# An antibody Fv against a Chlamydiota receiver domain

The target was the cyclic-phosphate processing Receiver domain-containing protein from a Chlamydiota bacterium: MRVLFLDDSTERIERAYEHFDNDDLVVAVSAPSAINELSKGAFDLVMLDHDLGGETWVESDREDCGMEVVRWIVRNLPKIGRVVVHSWNTVAAPVMVEELMKAGYDARYEFFNG

The starting Fv was: VH: EVQLQESGAELMKPGASVKISCKATGYTFTFDVSEWIKQRPGHSLEWIGEIILNFGYTYYNEKVKGKVTFTADASSNTAYMQLSSLTSEDSAVYYCARTDSDDEYWGQGTTLTVSS VL: DIELTQSPATLSVTPGDSVSLSCRASQSVYRNLHWYQQKSHESPRLLIKYATTSASGIPSRFSGSGSGTDFTLSINSVETEDFGVYFCQQIIHTPYTFGGGTKLDIK

Predicted starting complex, target first:
């Protein structure tokens, strides 16, 4: 699988490298870099966190958050097999999933450790 | 195959503006990001920024904010970079680059010379 | 901005030698590090993407290793066509900065 993993936690990123050790894993730590990667190629799986920049519970209207990546995906409709929102932000994550599903994506909310 | 053709070399005076073009051929419509890179003589490569041709999404290196403007014509697969208020510091080779799936393509470079 | 420091600045070798070029980042870029080759009067050519993956059409004598802040480009049995300048680029955080380059001269 070709996988995009958006998260800024070093611990979760290291676990992602271990979990996807047999896959083509691309890591992004910011909304701009995730959008850059999505603009360069198709992914079988995209895993999104909401709270980036080392912050907890960032506002969804900020430019550097997982919701900004969702807004870009919904606007540009890149080729993605499945989207998993793995954020612990229980307010933003359901909204991200709903917007992706409205745009026609196979999207779900799952904790990465689970 | 994708090929990138940049506009030809430019000799400009200080204070002028120039628009460099980067046309892609080979009919790829899947991924449409054009990146711009500057290389001054004796210096390393400098990332200027990017544009997504279909939607006009742009991201600039803060160091070039106000100097550089990206535009695009998605129907002709052409990206443009305009540099304004030219100075001698703008004398460089300017590359465009595009990624199509697993391959990366570079233009031949556009040499810009700014002299009094 | 993430600073990439390449060493050595210049490396003179005889064809057949094996060499390693270093790139060090000022902060972790995980594996989001590309290597490029630029020959005189030519555009850069992508060699290695995401620290370890060879780009399409790149000879197997080129390989990349490392993660985090320390990265190495290895060239096994250098050929005369390999001389030029080698750059690393991080693609984890904008601006996507390049290192200063390592010039590989054929002795």
């Amino acid at each position: 699988m070709r996988v995009l993993f958006l998260d800024d936690s070093t611990e979760r990123i290291e676990r992602a490298y271990e979990h996807f050790d047999n896959d083509d894993l691309v890591v992004a730590v910011s909304a701009p870099s995730a959008i850059n990667e999505l603009s360069k190629g198709a992914f079988d799986l995209v895993m999104l966190d909401h709270d980036l920049g080392g912050e907890t519970w960032v506002e969804s209207d900020r430019e550097d958050c997982g919701m900004e990546v969702v807004r870009w995906i919904v606007r540009n409709l890149p080729k993605i097999g499945r989207v998993v929102v793995h954020s612990w932000n229980t307010v933003a994550a359901p909204v991200m999933v709903e917007e992706l599903m409205k745009a026609g994506y196979d999207a779900r909310y799952e904790f990465f450790n689970g | 195959e994708v090929q990138l053709q940049e506009s030809g070399a430019e000799l400009m005076k200080p204070g002028a503006s120039v628009k460099i073009s980067c046309k892609a051929t080979g009919y790829t419509f899947t991924f449409d990001v054009s990146e711009w890179i500057k290389q001054r003589p004796g210096h390393s490569l400098e990332w200027i920024g990017e544009i997504i041709l279909n939607f006009g999404y742009t991201y600039y290196n803060e160091k070039v904010k106000g100097k550089v403007t990206f535009t695009a014509d998605a129907s002709s697969n052409t990206a443009y970079m305009q540099l304004s208020s030219l100075t001698s510091e703008d004398s460089a080779v300017y590359y465009c680059a595009r990624t199509d799936s697993d391959d990366e393509y570079w233009g031949q470079g556009t040499t810009l010379t700014v002299s009094s | 901005d993430i600073e990439l420091t390449q060493s050595p600045a210049t490396l003179s070798v005889t064809p057949g030698d094996s060499v390693s070029l270093s790139c060090r980042a000022s902060q972790s870029v995980y594996r989001n590090l590309h290597w490029y080759q630029q020959k005189s009067h030519e555009s850069p050519r992508l060699l290695i993407k995401y620290a370890t993956t060879s780009a399409s059409g790149i000879p197997s004598r080129f390989s990349g290793s490392g993660s985090g802040t320390d990265f190495t480009l290895s060239i096994n049995s250098v050929e005369t066509e390999d001389f030029g300048v080698y750059f690393c680029q991080q693609i984890i955080h904008t601006p996507y900065t390049f290192g200063g380059g390592t010039k590989l001269d054929i002795k």

Numbering is sequential along each chain; binder residues carry a VH or VL label, and all others belong to the target. Every structure and every judgment about binding here came from computation, with nothing measured in an experiment.

The site centered on the target helix running from Pro32 to Lys40, which both chains contacted. On one side, VL covered the stretch from Val26 to Val29 and a helical patch of Thr10, Ile13 and Tyr17. On the other, VH reached Trp72 and Asn76.

## CDR-L3 and CDR-H1 around the central helix

Trial 1 put glutamate in place of VL Ile91, and predicted affinity rose. The isoleucine had only grazed Ser33 and Glu37, whereas the glutamate formed a salt bridge with Lys40. Giving the lysine a polar partner apparently outweighed both the nearby negative charge of Glu37 and the loss of hydrogen bonds elsewhere to Ser33 and Asn36. This variant became the parent sequence, the best design so far and the basis for further substitutions.

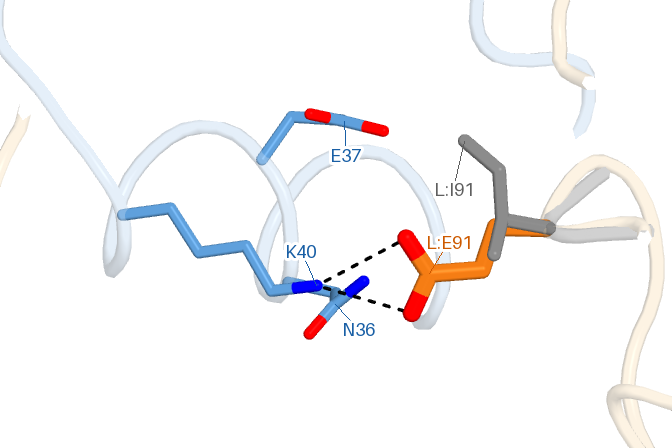
Glutamate (orange) in place of VL Ile91 (gray), with target residues Asn36, Glu37 and Lys40 in blue. Dashes in these pictures mark polar contacts in a single prediction; the description keeps to bonds found in a majority of the models.

Trial 2 combined asparagine in place of VH Phe31, glutamine in place of VL Asn32 and valine in place of VL Ile92. It ranked worse. The phenylalanine had lain against Ser39, Trp72, Asn76 and Pro78, of which asparagine kept only Asn76, and the valine no longer reached Val27. The glutamine added contact with Val27 and a hydrogen bond to Glu37, seemingly too little to compensate.

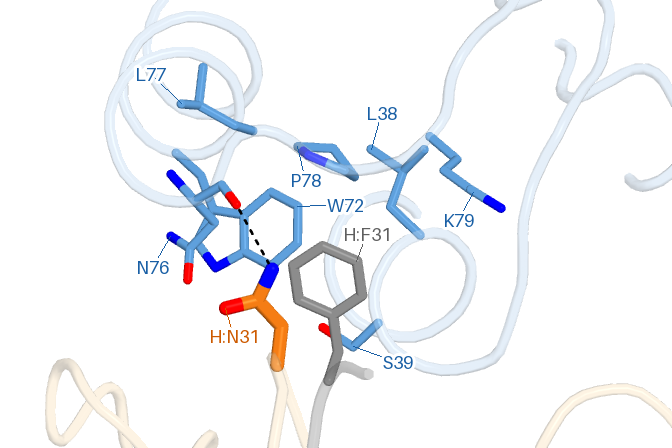
Asparagine in place of VH Phe31, shown with Ser39, Trp72, Asn76 and Pro78.

Trial 3 introduced aspartate in place of VH Phe31, glutamate in place of VH Asp100, glutamine in place of VH Ser101 and aspartate in place of VL His93. It came out ahead in the prediction, and all four were carried forward. The phenylalanine's packing was lost again, so that ring was evidently dispensable, while the other three positions kept their contacts. Hydrogen bonds returned between VH Glu50 and Asn36 and between VL Ile92 and Ser33, but no single substitution could be credited.

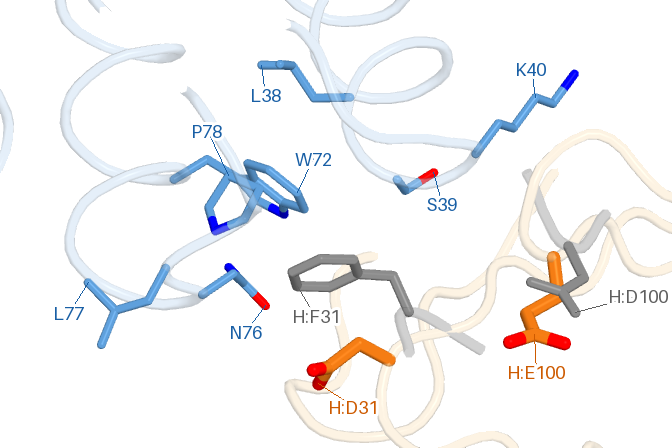
Aspartate in place of VH Phe31 and glutamate in place of VH Asp100, with Ser39, Lys40, Trp72 and Asn76.

In trial 4, glycine in place of VL Asp93 was predicted to destabilize the complex. The aspartate had rested against Val29, whereas glycine merely brushed Ser33. Losing that side chain probably uncovered part of Val29 and may also have loosened the loop.

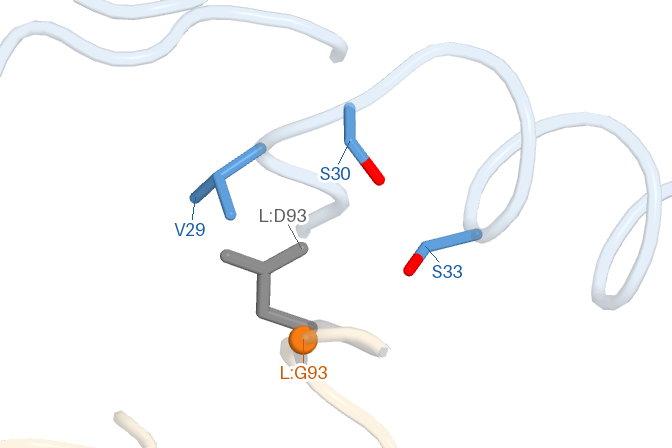
Glycine in place of VL Asp93, with Val29, Ser30 and Ser33.

## The flanks of the site and the Val27 strand

Trial 5 placed proline in place of VH Ile52, alanine in place of VH Phe55, leucine in place of VH Tyr57 and serine in place of VL Tyr30. Predicted affinity fell. Serine lost the tyrosine's hydrogen bond to Thr10 and most of its contact with Ile13 and Tyr17, while the leucine lay against Glu63 and Glu68 instead of Ile35 and Trp72. Poorer nonpolar packing on either flank could have been responsible.

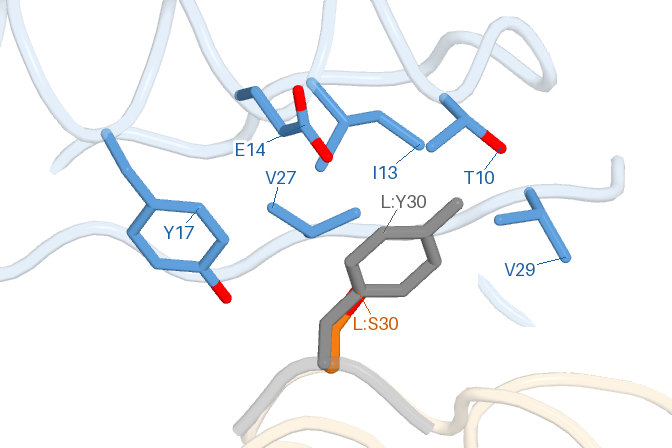
Serine in place of VL Tyr30, with Thr10, Ile13, Tyr17 and Val27.

Trial 6 tested valine in place of VL Ile92 alone, and it ranked worse. Valine preserved the contact with Val29 and the backbone hydrogen bond to Ser33 but fell short of Val27. The extra carbon of isoleucine thus seemed to matter, which may also explain part of trial 2.

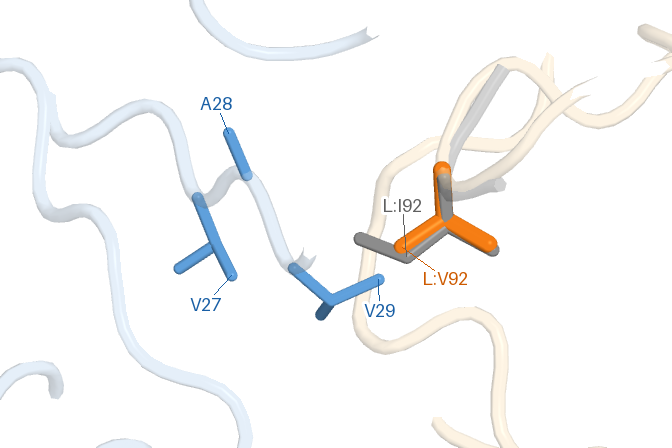
Valine in place of VL Ile92, with Val27, Ala28 and Val29.

Trial 7 brought arginine in place of VH Tyr57, tyrosine in place of VH Asp102 and asparagine in place of VL Arg31. By the model, this variant was less likely to bind. The new arginine formed salt bridges with Glu63 and Glu68, and the new tyrosine touched Arg2 and the stretch from Lys40 to Ala42. Gone, however, were the salt bridge to Arg2, the packing of VH Tyr57 against Ile35 and Trp72, and the hold of VL Arg31 on Tyr17. The old contacts were apparently worth more than the new.

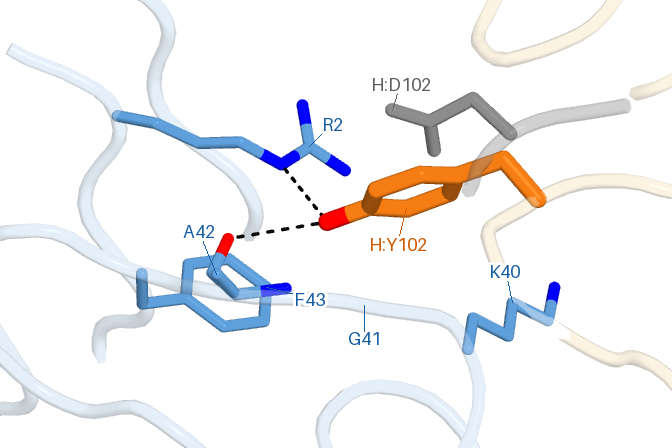
Tyrosine in place of VH Asp102, with Arg2, Lys40, Gly41 and Ala42.

With tyrosine in place of VH Phe55, trial 8 ranked about the same, and the parent sequence was retained. Phenylalanine had leaned on Arg75 and Asn76, while tyrosine only skimmed Arg75, suggesting that this packing contributed little.

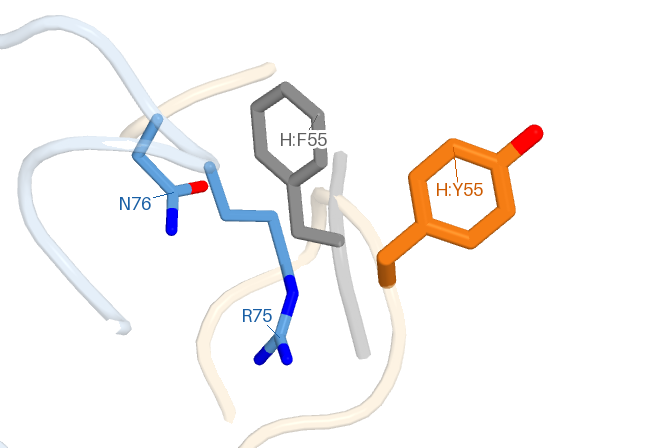
Tyrosine in place of VH Phe55, with Arg75 and Asn76.

## Lys40 and the Tyr17 patch

Trial 9 put glutamine in place of VL Glu91. Predicted affinity was essentially unchanged, and glutamate stayed. Glutamine replaced the salt bridge to Lys40 with a hydrogen bond and removed the like charge beside Glu37. Those effects may have cancelled, implying that a polar partner for Lys40 mattered more than a formal charge.

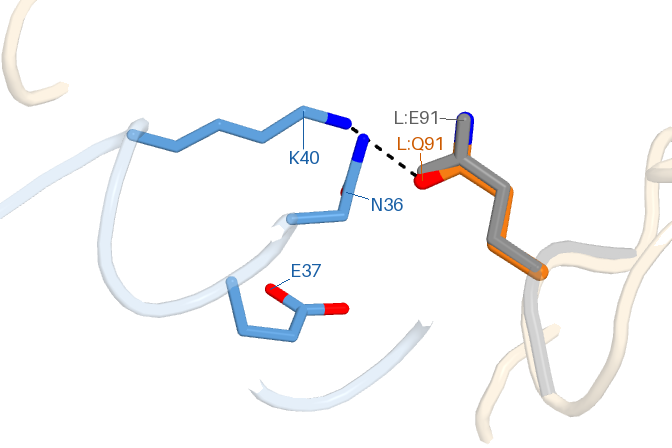
Glutamine in place of VL Glu91, with Asn36, Glu37 and Lys40.

Trial 10 combined histidine in place of VH Tyr59, phenylalanine in place of VL Tyr30 and isoleucine in place of VL Arg31. It came out far behind in the prediction. Packing against Pro32, Ile13 and Tyr17 survived, but the phenylalanine could not hydrogen bond to Thr10, and the isoleucine lacked the arginine's backbone hydrogen bond to Tyr17. These modest changes did not fully explain so large a drop.

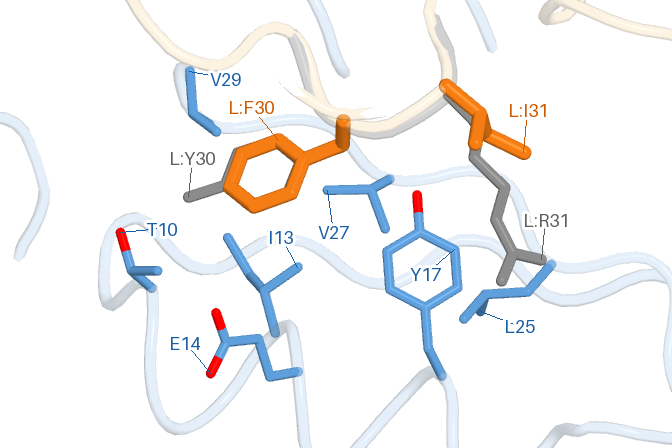
Phenylalanine in place of VL Tyr30 and isoleucine in place of VL Arg31, with Thr10, Ile13, Glu14 and Tyr17.

Trial 11 combined serine in place of VH Asp32, phenylalanine in place of VL Tyr30 and proline in place of VL Thr94. The set was predicted to stabilize the complex and entered the parent sequence. Phenylalanine gave up the hydrogen bond but covered Thr10 and Val29 as well as Ile13 and Tyr17, a plausible fit for this largely nonpolar patch. The serine and proline made only glancing contacts, and Asn36 switched its hydrogen bond from VH Glu50 to VL Glu91. The credit could not be divided, but the phenylalanine alone now seemed an unlikely cause of the drop in trial 10.

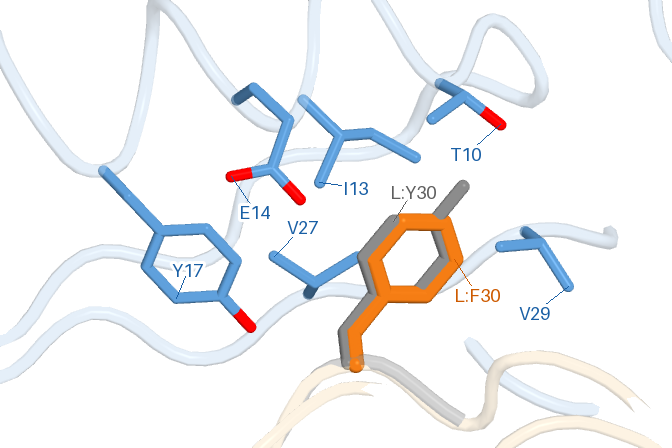
Phenylalanine in place of VL Tyr30, with Thr10, Ile13, Tyr17 and Val29.

Trial 12 used glutamate in place of VH Tyr59, leucine in place of VL Phe30 and lysine in place of VL Arg31, and predicted affinity fell. Glutamate scarcely reached Pro32, where the tyrosine had packed. Leucine touched Ile13 and Val27 but left Thr10, Tyr17 and Val29, and lysine stayed against Tyr17 without the backbone hydrogen bond. Any of these losses could have contributed.

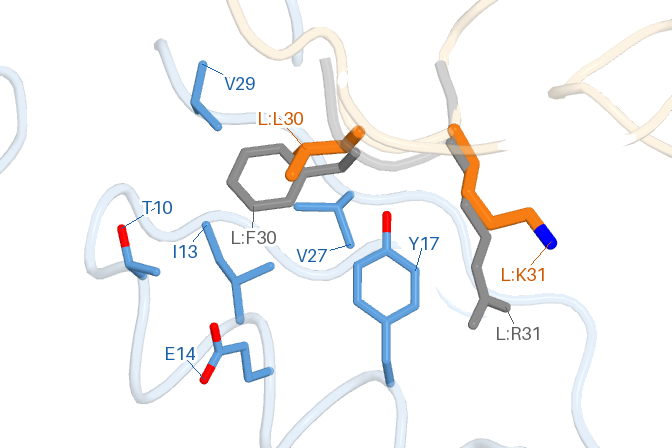
Leucine in place of VL Phe30 and lysine in place of VL Arg31, with Thr10, Ile13, Tyr17 and Val27.

Trial 13 introduced glutamate in place of VH Asp31, isoleucine in place of VH Leu53 and aspartate in place of VL Asn32. It ranked far worse, and the model could not place the Fv reliably. The two VH positions had made little or no contact, whereas VL Asn32 had hydrogen bonded to the Val27 backbone. The new aspartate was therefore the likeliest suspect, since its side chain cannot donate a hydrogen bond and would bring negative charge near Glu37.

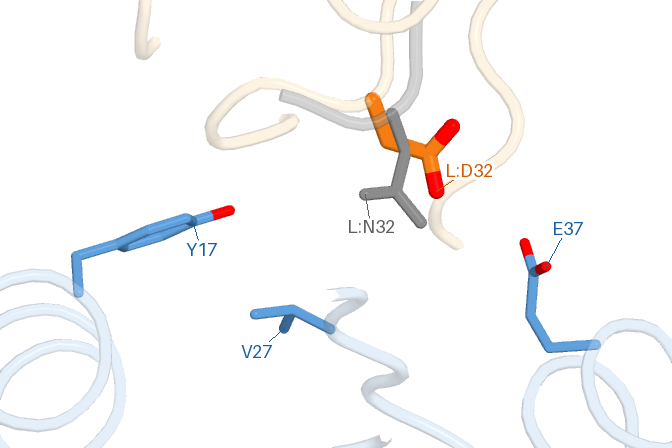
Aspartate in place of VL Asn32, with Tyr17, Val27 and Glu37.

## CDR-H3 and the surrounding loops

In trial 14, glutamate in place of VH Gln101 left the prediction about level and was not kept. The glutamine had hardly touched Lys40. The glutamate made a main-chain hydrogen bond with it just as VH Asp102 lost its own, so the bond seemed simply to move along the loop.

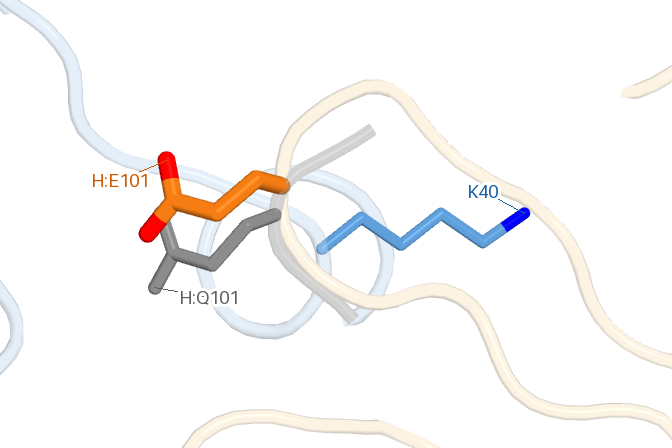
Glutamate in place of VH Gln101, with Lys40.

Trial 15 put leucine in place of VH Gln101, lysine in place of VH Asp102, tyrosine in place of VL Phe30 and arginine in place of VL Pro94. Predicted affinity fell steeply. The lysine made no lasting contact, so the salt bridge to Arg2 disappeared, and VH packing against Ser39 and Trp72 thinned. Leucine took over the main-chain bond to Lys40, tyrosine regained the bond to Thr10, and arginine met Pro32. Reversing the charge opposite Arg2 was a plausible cause, though it was not tested alone.

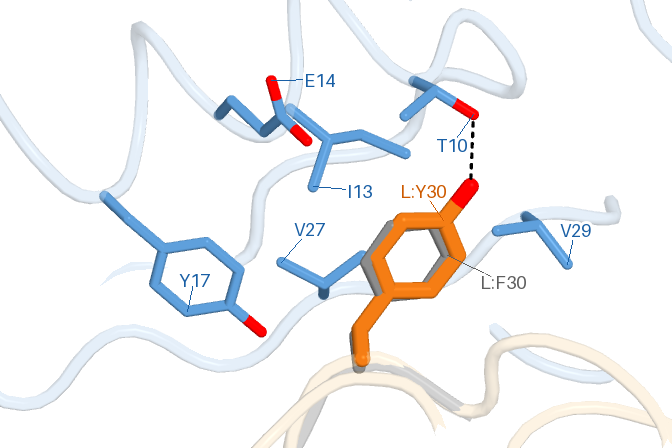
Tyrosine in place of VL Phe30, with Thr10, Ile13, Tyr17 and Val29.

Trial 16 carried alanine in place of VH Val33, threonine in place of VH Phe55, leucine in place of VL Phe30 and valine in place of VL Tyr50. The model made it far less likely to bind. Each smaller side chain gave something up: alanine the packing against Ser39 and Lys40, threonine Trp72 and Arg75, leucine much of the Tyr17 patch, and valine Val26 and Glu37. The salt bridges from VH Glu35 to Lys40 and VH Asp102 to Arg2 also vanished, suggesting a general loosening.

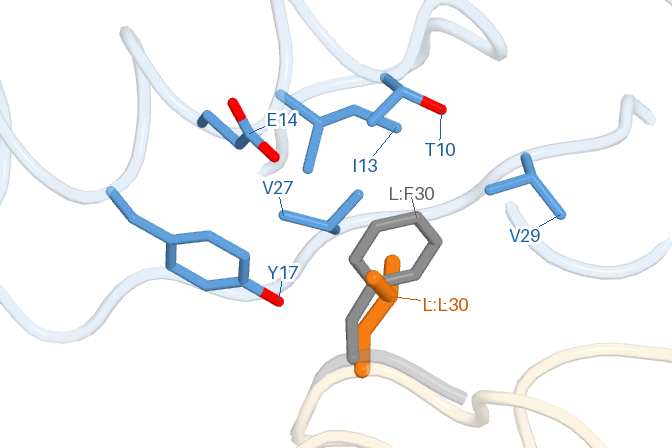
Leucine in place of VL Phe30, with Thr10, Ile13, Tyr17 and Val27.

## CDR-L3 and CDR-H2 along the helix face

Trial 17 brought aspartate in place of VL Asn32 and valine in place of both VL Glu91 and VL Ile92. It came out far behind in the prediction, with no dependable bound arrangement from which to read contacts. In the parent sequence, these residues had engaged Val27, Val29, Ser33, Asn36 and Lys40. Valine could not have supplied the glutamate's polar bonds, and the same aspartate had appeared in trial 13, strengthening the suspicion against it without proving it.

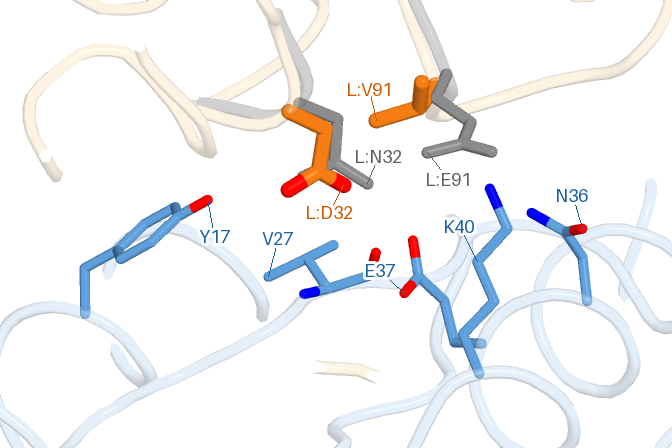
Aspartate in place of VL Asn32 and valine in place of VL Glu91, laid onto the parent sequence's pose, with Val27, Asn36, Glu37 and Lys40.

Trial 18 tested tyrosine in place of VH Phe55, leucine in place of VH Tyr57 and glycine in place of VL Asp93. It ranked worse. The new tyrosine kept Arg75 but lost Trp72 and Asn76, leucine only brushed Ile35, and glycine gave up both Val29 and a hydrogen bond to Ser30. The earlier single substitutions pointed more to the glycine than to the tyrosine, leaving the leucine's share unknown.

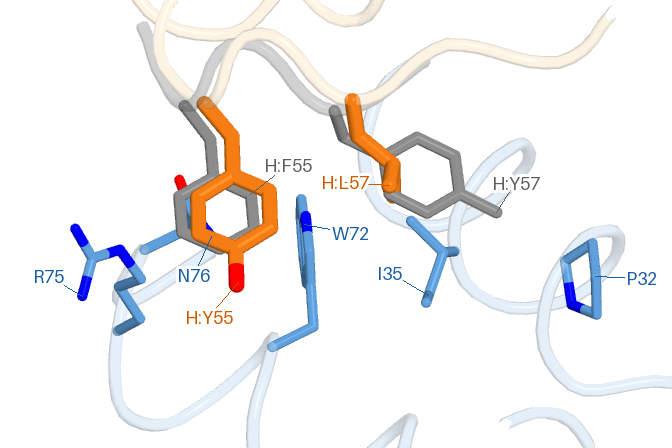
Tyrosine in place of VH Phe55 and leucine in place of VH Tyr57, with Ile35, Trp72, Arg75 and Asn76.

## The interface as a whole

The best design came from trial 11 and included the substitutions of trials 1 and 3. It carried VH Asp31, VH Ser32, VH Glu100 and VH Gln101, together with VL Phe30, VL Glu91, VL Asp93 and VL Pro94. It ranked far better than the start, and its interface was predicted with confidence.

Its sequence was: VH: EVQLQESGAELMKPGASVKISCKATGYTFTDSVSEWIKQRPGHSLEWIGEIILNFGYTYYNEKVKGKVTFTADASSNTAYMQLSSLTSEDSAVYYCARTEQDDEYWGQGTTLTVSS VL: DIELTQSPATLSVTPGDSVSLSCRASQSVFRNLHWYQQKSHESPRLLIKYATTSASGIPSRFSGSGSGTDFTLSINSVETEDFGVYFCQQEIDPPYTFGGGTKLDIK

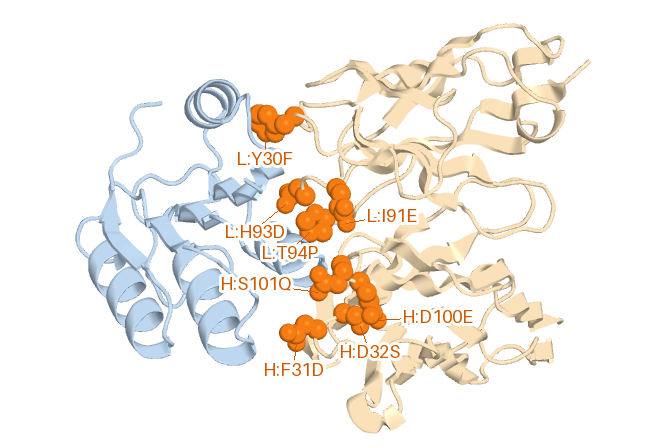
The whole final complex, with the target in pale blue, the binder in pale orange and side chains that differ from the start as orange spheres.

The clearest preferences in the predictions lay in CDR-L3, where substitutions were tested singly. They favored glutamate or glutamine at VL 91 to meet Lys40, isoleucine over valine at VL 92 beside Val27 and Val29, and aspartate over glycine at VL 93.

On the weaker evidence of combined substitutions, they favored an aromatic ring at VL 30 over Ile13 and Tyr17, arginine at VL 31 against Tyr17, and asparagine at VL 32 for the Val27 backbone. The best-ranked design also kept VL Tyr50 against Val26 and Glu37, the acidic VH Glu35 and VH Asp102 opposite Lys40 and Arg2, and nonpolar or aromatic side chains at VH 33, 52, 57 and 59 along the central helix. VH 31, 55 and 101 tolerated some change. The predictions argued against aspartate at VL 32, a positive charge facing Arg2, and smaller side chains over the Tyr17 patch and Val29.